# Varying an antibody Fv against 3-aminobutyryl-CoA ammonia lyase

Our target was 3-aminobutyryl-CoA ammonia lyase: MKAVIRLRMSMHDAHYGGNLVDGARMLNLFGDVATELLIRHDGDEGLFRAYDSVEFLAPVYAGDYIEAVGEIVEVGNTSRKMKFEARKVIQSRPDINDSAAEVIDEPIVVCRASGTCVVPKDKQRNKR

The starting Fv, numbered sequentially along each chain, was: VH: QVQLQESGPGLVKPSETLSLTCTVSGFSVTSGNWHWVRQAPGKGLEWLGVIFPDGSTKYNTPFTSRLTISVDTSKNQFSLKLSSVTAADTAVYYCAREVRFYFDHWGQGTLVTVSS VL: EIVLTQSPDFQSVTPKEKVTITCRASQSVQFFLHWYQQKPDQSPKLLIKHAKELYSGIPSRFSGSGSGTDFTLTINSLEAEDAATYYCQQSEDYPYTFGQGTKLEIK

Modelled complex:
Amino acid sequence: MKAVIRLRMSMHDAHYGGNLVDGARMLNLFGDVATELLIRHDGDEGLFRAYDSVEFLAPVYAGDYIEAVGEIVEVGNTSRKMKFEARKVIQSRPDINDSAAEVIDEPIVVCRASGTCVVPKDKQRNKR
Amino acid sequence: QVQLQESGPGLVKPSETLSLTCTVSGFSVTSGNWHWVRQAPGKGLEWLGVIFPDGSTKYNTPFTSRLTISVDTSKNQFSLKLSSVTAADTAVYYCAREVRFYFDHWGQGTLVTVSS
Amino acid sequence: EIVLTQSPDFQSVTPKEKVTITCRASQSVQFFLHWYQQKPDQSPKLLIKHAKELYSGIPSRFSGSGSGTDFTLTINSLEAEDAATYYCQQSEDYPYTFGQGTKLEIK
Repeated sequence: MKAVIRLRMSMHDAHYGGNLVDGARMLNLFGDVATELLIRHDGDEGLFRAYDSVEFLAPVYAGDYIEAVGEIVEVGNTSRKMKFEARKVIQSRPDINDSAAEVIDEPIVVCRASGTCVVPKDKQRNKR
Repeated sequence: QVQLQESGPGLVKPSETLSLTCTVSGFSVTSGNWHWVRQAPGKGLEWLGVIFPDGSTKYNTPFTSRLTISVDTSKNQFSLKLSSVTAADTAVYYCAREVRFYFDHWGQGTLVTVSS
Repeated sequence: EIVLTQSPDFQSVTPKEKVTITCRASQSVQFFLHWYQQKPDQSPKLLIKHAKELYSGIPSRFSGSGSGTDFTLTINSLEAEDAATYYCQQSEDYPYTFGQGTKLEIK
């Protein structure tokens, strides 16, 4: 089971020169993806306990479209280990003009992460 | 399409000022980050400095006292002045446009020789 | 100032072989590392931006990898027209700096 969030990076998301988006924005998206996975799996929003790894692999700019994908890869008694990947699927092209953009044939991975969420046993509602 | 072309004297005497102009076409000089890069004969590339849309500049440390980069918006040009030149300033000079932290367009380059 | 050290300085290569050029930064540049090709008497030409992104119009035999301090430019099947000098360049911090260059020649 996978969960996906797709959105366009706004100018509000850009905090650096060149309209560069902070890498922390990708982790924010992964938190939302993780919450959806926990809701679907356990019927609870849960708690994101920790990341095991985070890799920032390419820049993200305002106007880019990002797909953040997550998946539960291991299920413990209360723990849910997850992996995440964010990809750029549409990119703005300010080198052409101020409104140019293009669909990317081979999406660019901009961030990968893995981590663990927890749902207390007494809050687990889906018995499957 | 964006094009950049350097122009200026190819020969400059020691202690004088090297003055070059980059003519930009296909894009407004007021909307880009504009750089000068040089290459001494047989040597590598050396970044000199940049001018930003707001008119502010950043210069490589060895050049802070001698280098001026400026923009002429009426001609869609930006310029380099390097004062008090020596033979060590003999190089091919390139202008370049920066977009999103990389140089996507370069001029053809112009050789400037500093010789008495 | 961030120093970029390329390896090798020079390489003589047979057509159709794989070529690997490395660039090591003295401190992390994240992915703000770019590769340029310069043929004799020509200006530099952008090949790879942001460590691994192929620039528009560049043949797919060119690829880039790495992040942080260690980067690689790969030419998977060298062609005669690839004889040139290759430079890495960082834009993480001012002053922007270039590697010393790697000259490729064709046997």

All structures and outcomes here were predicted by a model rather than measured, so real binding may differ.

## 1. VH F27->L and VH F101->H

Let's begin with a pair of changes. VH F27, in CDR-H1, only grazed target P94, while VH F101, in CDR-H3, rested against target Y61.

Predicted binding was improved, and this design became the reference, the one to build on and compare against. VH L27 made no lasting contact. VH H101 packed against target L20 and Y61 and hydrogen-bonded to Y61 and the G17 backbone. A ring with polar nitrogens plausibly suited this spot, although neither change was tested alone.

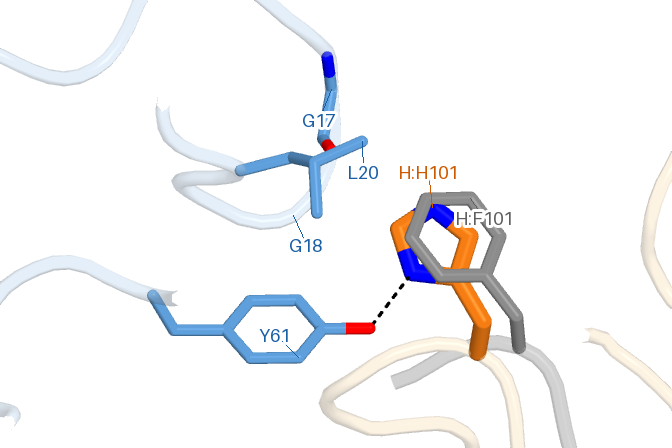
VH F101->H beside target G17, G18, L20 and Y61, with the old side chain gray, the new one orange and the target blue. The close-ups each come from a single predicted structure, whose polar contacts are dashed; the discussion ignores those that don't recur across predictions.

## 2. VH R100->Q

Next door, VH R100 lay against target Y61 and P94, with a backbone hydrogen bond to Y61. It also bonded to the target's A62 backbone, formed a salt bridge with D64 and sat near K88.

Predicted affinity rose, giving us a new reference. Glutamine kept the Y61 and P94 contacts and exchanged those with A62 and D64 for a hydrogen bond to target S92. That bond, and relief from the like charge of K88, may have outweighed the lost salt bridge.

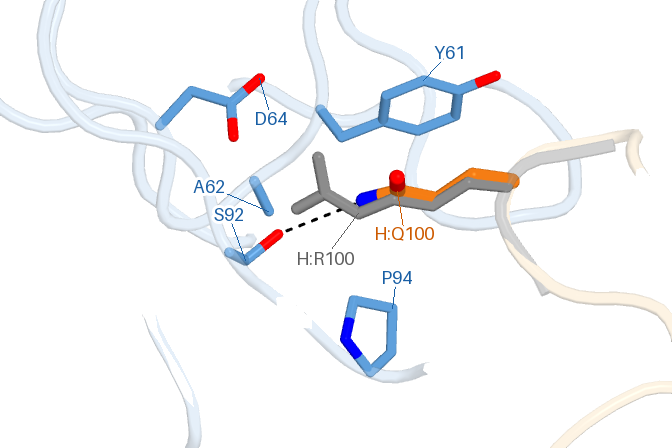
VH R100->Q among target Y61, A62, D64, S92 and P94.

## 3. VH Q100->R and VL K52->A

Here VH Q100, which touched target Y61, S92 and P94, returned to arginine. Alanine replaced VL K52, a CDR-L2 residue that brushed target L57.

This design was far inferior by the score. The model could not place it reliably, leaving no contacts to interpret. Undoing the previous change probably contributed, but the alanine's share remained unknown.

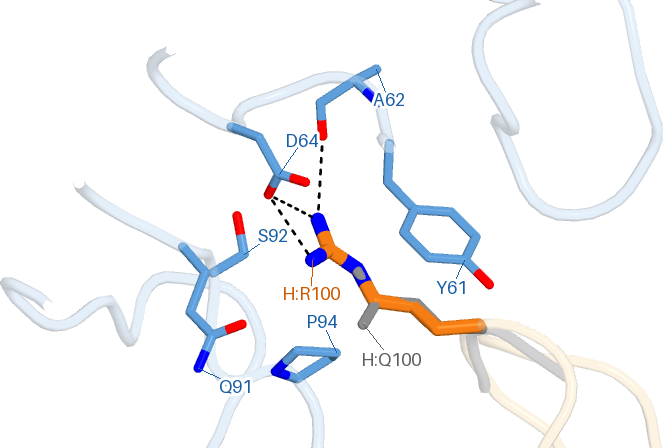
VH Q100->R with target Y61, A62, D64, Q91, S92 and P94.

## 4. VH V99->Y

In CDR-H3, VH V99 nestled against target P94 and D95. With tyrosine there, predicted binding was reduced.

The ring kept only the P94 contact. Although some packing appeared elsewhere, the hydrogen bonds from VH R97 to the target P94 backbone and from VH Q100 to target S92 disappeared. The extra bulk may have displaced the loop.

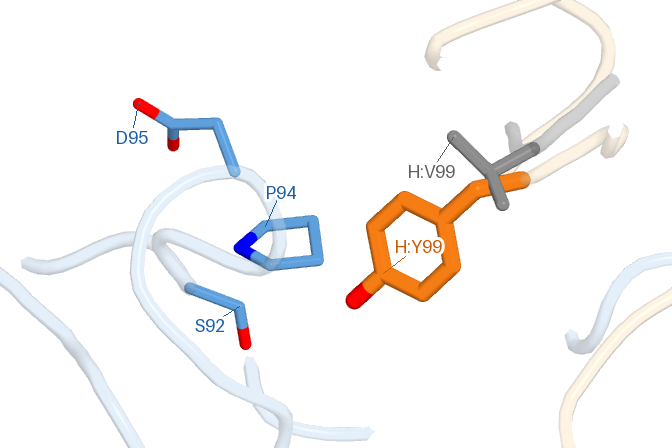
VH V99->Y near target S92, P94 and D95.

## 5. VL F32->Y and VL S56->E

Now to the light chain. VL F32, in CDR-L1, lay against target L20 and P59, and VL S56, in CDR-L2, just reached target R93.

Predicted affinity fell sharply. VL Y32 kept P59 but lost L20, while VL E56 formed a salt bridge with R93 close to the negative target E102. Either a hydroxyl on a nonpolar patch or charge repulsion could have been responsible, and this design alone could not separate them.

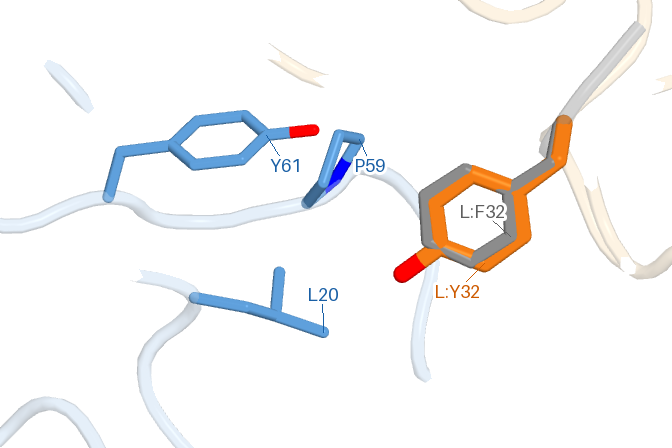
VL F32->Y beside target L20, P59 and Y61.

## 6. VH Y102->F

This change removed the hydroxyl from VH Y102, a CDR-H3 residue in marginal contact with target D95.

Predicted binding was essentially unchanged, and the reference stayed. Phenylalanine found no consistent partner on the target, suggesting that the hydroxyl had contributed little.

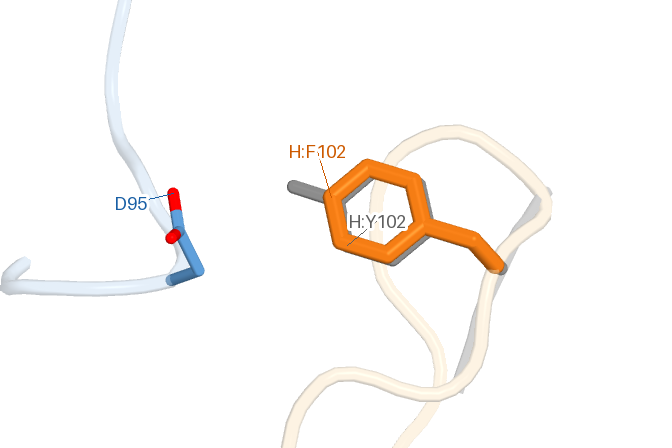
VH Y102->F with target D95.

## 7. VH L27->H

Back in CDR-H1, VH L27 had no stable hold on the target. Histidine left the design about level by the score and was not kept.

It skimmed target D98, which lost its hydrogen bond with VH S31, and VH R97 moved its bond from the target's P94 backbone to that of D95. These rearrangements apparently had little net effect.

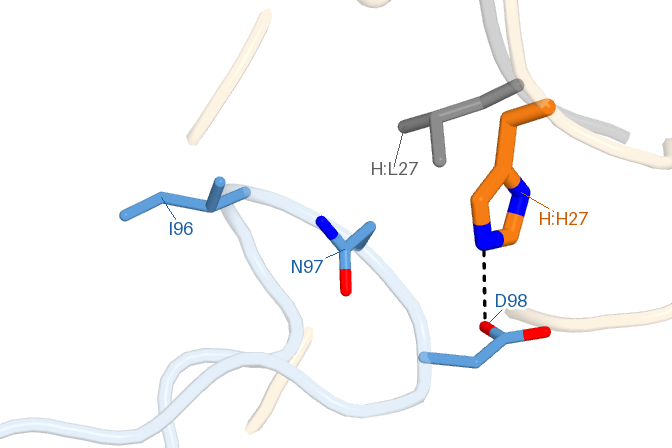
VH L27->H near target I96, N97 and D98.

## 8. VH V99->W

Tryptophan then replaced VH V99, the valine against target P94 and D95. Predicted binding was greatly reduced.

Like tyrosine, it packed only against P94 and cost the same VH R97 and Q100 hydrogen bonds. The bond between VH S31 and target D98 went too. Together, the two designs suggested that this position had little room for a large ring.

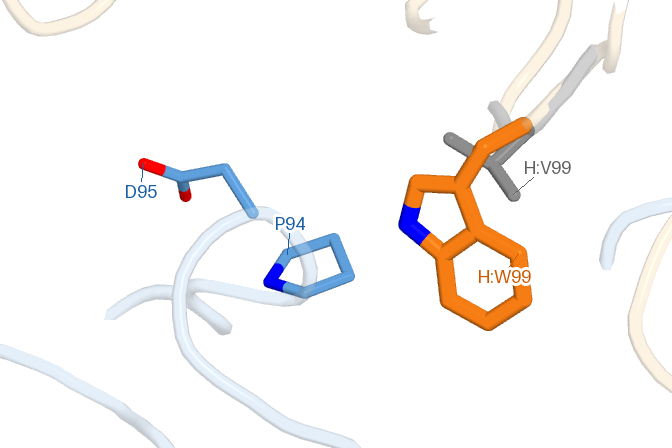
VH V99->W beside target P94 and D95.

## 9. VL S56->E

This time VL S56, at the fringe of target R93, was changed on its own. Predicted affinity held roughly steady, so the reference kept serine.

Glutamate again paired with R93 near target E102, where attraction and repulsion may have cancelled. By inference, the large loss in design 5 came mainly from VL F32->Y.

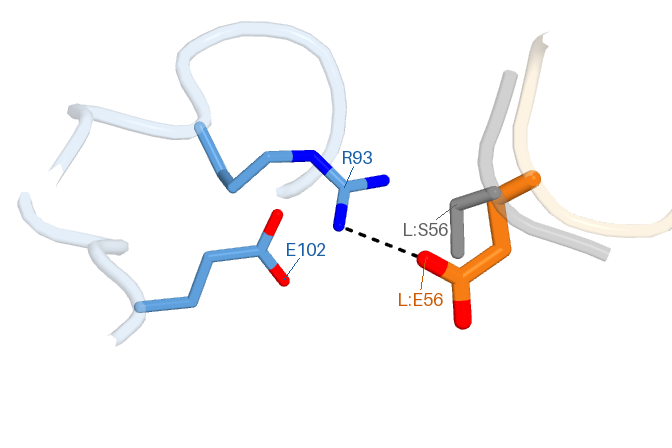
VL S56->E with target R93 and E102.

## 10. VH Q100->L

VH Q100 packed against target Y61 and P94 and hydrogen-bonded to S92. Leucine, similar in size but nonpolar, proved inferior by the score.

It retained that packing and the backbone bond to Y61 but could not bond to S92. VH V99 also lost target D95, and VH H101 lost target L20. Glutamine's amide may therefore have helped seat the whole loop.

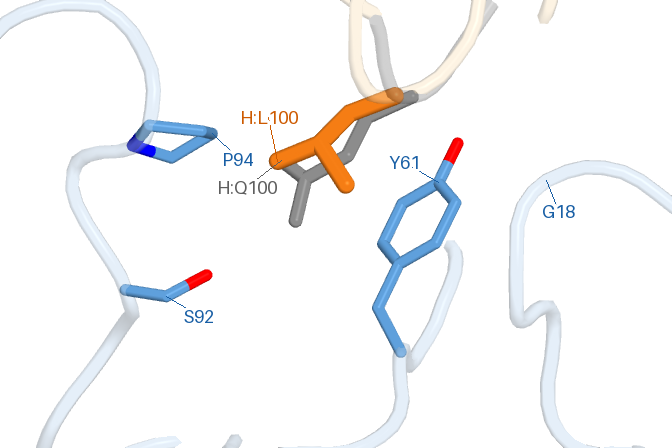
VH Q100->L among target G18, Y61, S92 and P94.

## 11. VH R97->L

At the base of CDR-H3, VH R97 donated a hydrogen bond to the target P94 backbone. When it became leucine, predicted affinity fell steeply.

Leucine scarcely reached target D95. Other losses included the bonds from VH S31 to target D98 and from VL Y55 to target D95, and VH D104 now sat close to the like charge of D95. Arginine probably both anchored the loop and offset these neighboring acids.

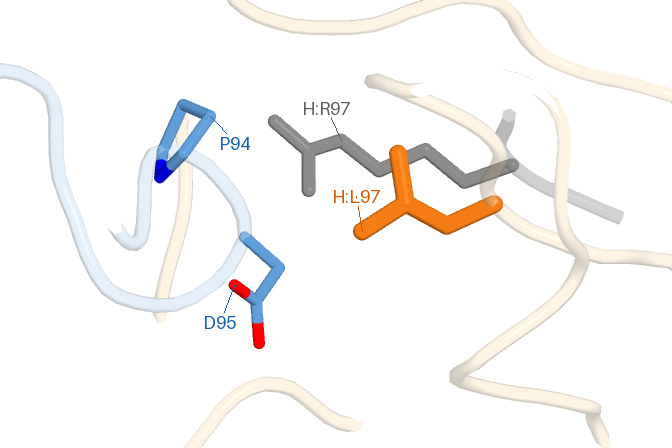
VH R97->L near target P94 and D95.

## 12. VH Q100->Y

What about an aromatic ring in place of VH Q100, against target Y61, S92 and P94? Predicted binding was reduced.

Tyrosine packed against all three and kept the backbone bond to Y61, but the S92 hydrogen bond was gone, and VH V99 slipped off target D95. Broader packing seemed a poor substitute for that polar contact.

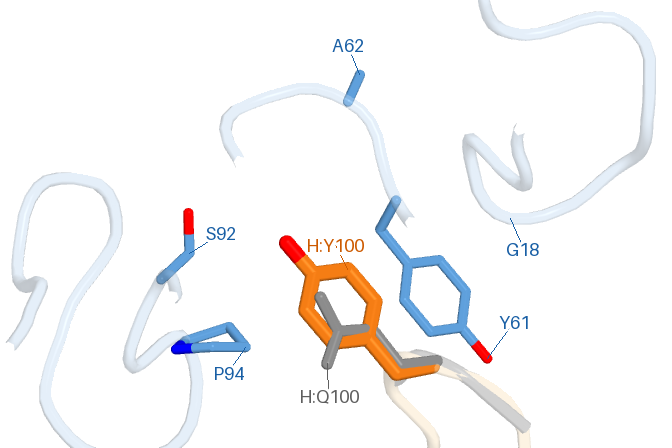
VH Q100->Y among target G18, Y61, A62, S92 and P94.

## 13. VH L27->Y and VL E53->S

This design changed both chains. VH L27 lacked a regular target partner, whereas VL E53, in CDR-L2, leaned on target I108.

By the score, the pair was inferior to the reference. VH Y27 only grazed target D98, which lost its bond to VH S31, and VL S53 hardly reached I108. Lost packing from the shorter serine was one plausible cause, but the two changes were never separated.

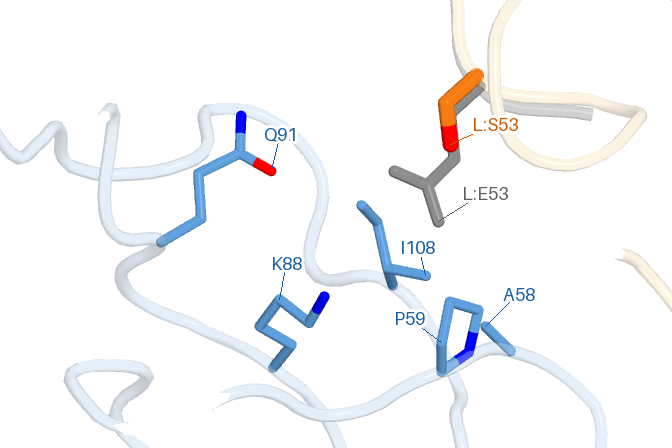
VL E53->S with target A58, P59, K88, Q91 and I108.

## 14. VH Q100->V

Valine was next to replace VH Q100 at its site on target Y61, S92 and P94. Predicted affinity fell a long way.

No dependable binding geometry emerged, so contacts could not explain the loss. Valine is short, branches near the backbone and has no amide, any of which might have mattered.

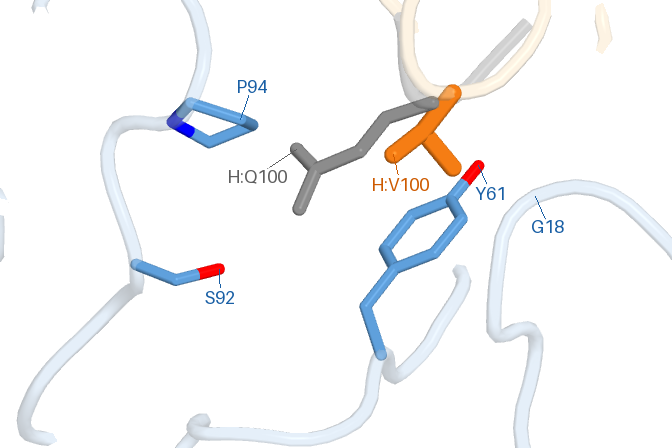
VH Q100->V laid onto the reference pose, with target G18, Y61, S92 and P94.

## 15. VH Q100->V and VH H101->Y

The same valine then came with tyrosine in place of VH H101, whose ring had engaged target G17, L20 and Y61.

Predicted binding was severely reduced, and the pose was again uncertain. Valine alone had already caused a large loss, so we learned only that tyrosine did not rescue it.

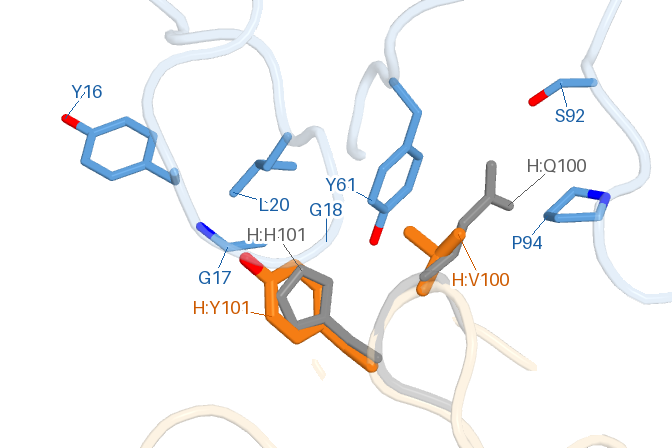
VH Q100->V and VH H101->Y laid onto the reference pose, with target Y16, G17, G18, L20, Y61, S92 and P94.

## 16. VH H105->Y

At the end of CDR-H3, VH H105 touched target D95 only lightly. The tyrosine design was inferior by the score.

It gained a hydrogen bond to the D95 backbone, while VH V99 lost its packing against that residue. The trade may have been unfavorable, though the contacts did not settle the question.

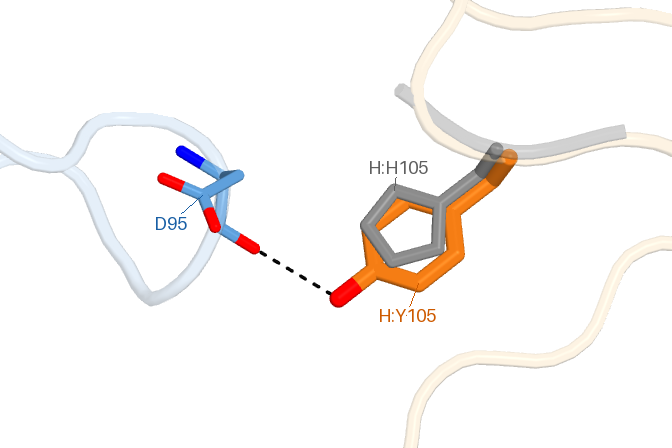
VH H105->Y beside target D95.

## 17. VH D104->S

One position earlier, VH D104 rested against target D95. With serine there, predicted affinity rose, and this design became the reference.

Serine kept the contact without the negative charge. The likely benefit was less repulsion between two neighboring acids.

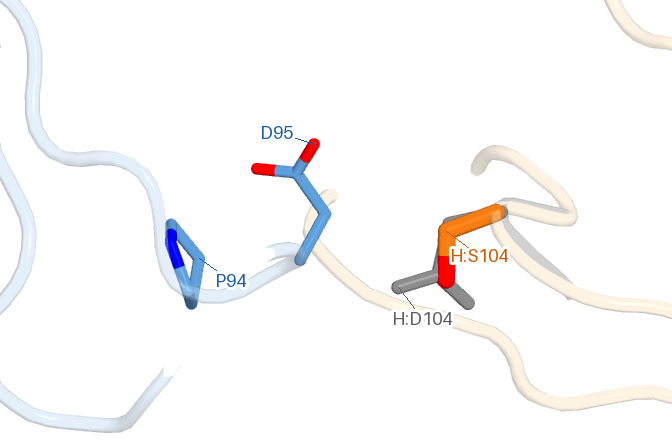
VH D104->S near target P94 and D95.

## The resulting design and what the target favored

Design 17 was the best overall, carrying VH F27->L, R100->Q, F101->H and D104->S. It was far superior to the start by the score, and its interface was predicted with moderate confidence.

Its sequence was: VH: QVQLQESGPGLVKPSETLSLTCTVSGLSVTSGNWHWVRQAPGKGLEWLGVIFPDGSTKYNTPFTSRLTISVDTSKNQFSLKLSSVTAADTAVYYCAREVQHYFSHWGQGTLVTVSS VL: EIVLTQSPDFQSVTPKEKVTITCRASQSVQFFLHWYQQKPDQSPKLLIKHAKELYSGIPSRFSGSGSGTDFTLTINSLEAEDAATYYCQQSEDYPYTFGQGTKLEIK

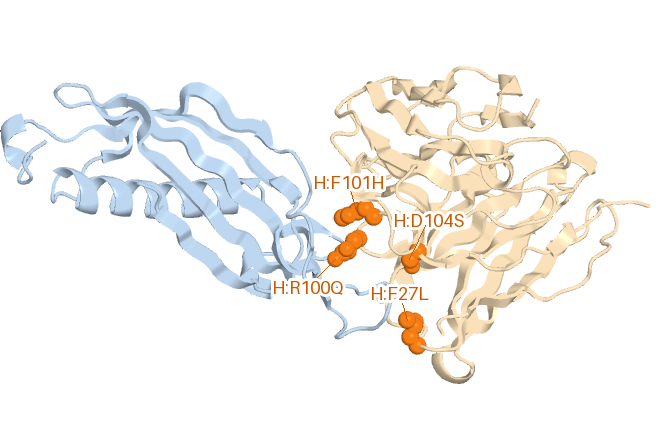
The final complex, with the target pale blue, the binder pale orange and the side chains that differ from the start as orange spheres.

So what did this target want? In CDR-H3, the predictions favored arginine at VH 97 to bond to the target backbone, and compact valine at VH 99 against target P94 and D95. They favored a neutral amide at VH 100 to reach target S92, and a small, uncharged residue at VH 104 beside D95. Histidine at VH 101 supplied packing and hydrogen bonds around target G17, L20 and Y61, although its benefit was never isolated.

The light chain completed the modelled interface. The nonpolar rings of VL F31 and F32 covered target F56 through P59 and L20. VL H50 bonded to target Y61, VL Y55 bonded to target D95, and VL E53 lay against target I108.

The predictions argued against large rings at VH 99, leucine at VH 97, tyrosine at VH 105, arginine or hydrophobic residues at VH 100, and probably a hydroxyl on VL F32. Overall, they favored preserving the hydrogen bonds of CDR-H3 and keeping like charges apart over adding bulk.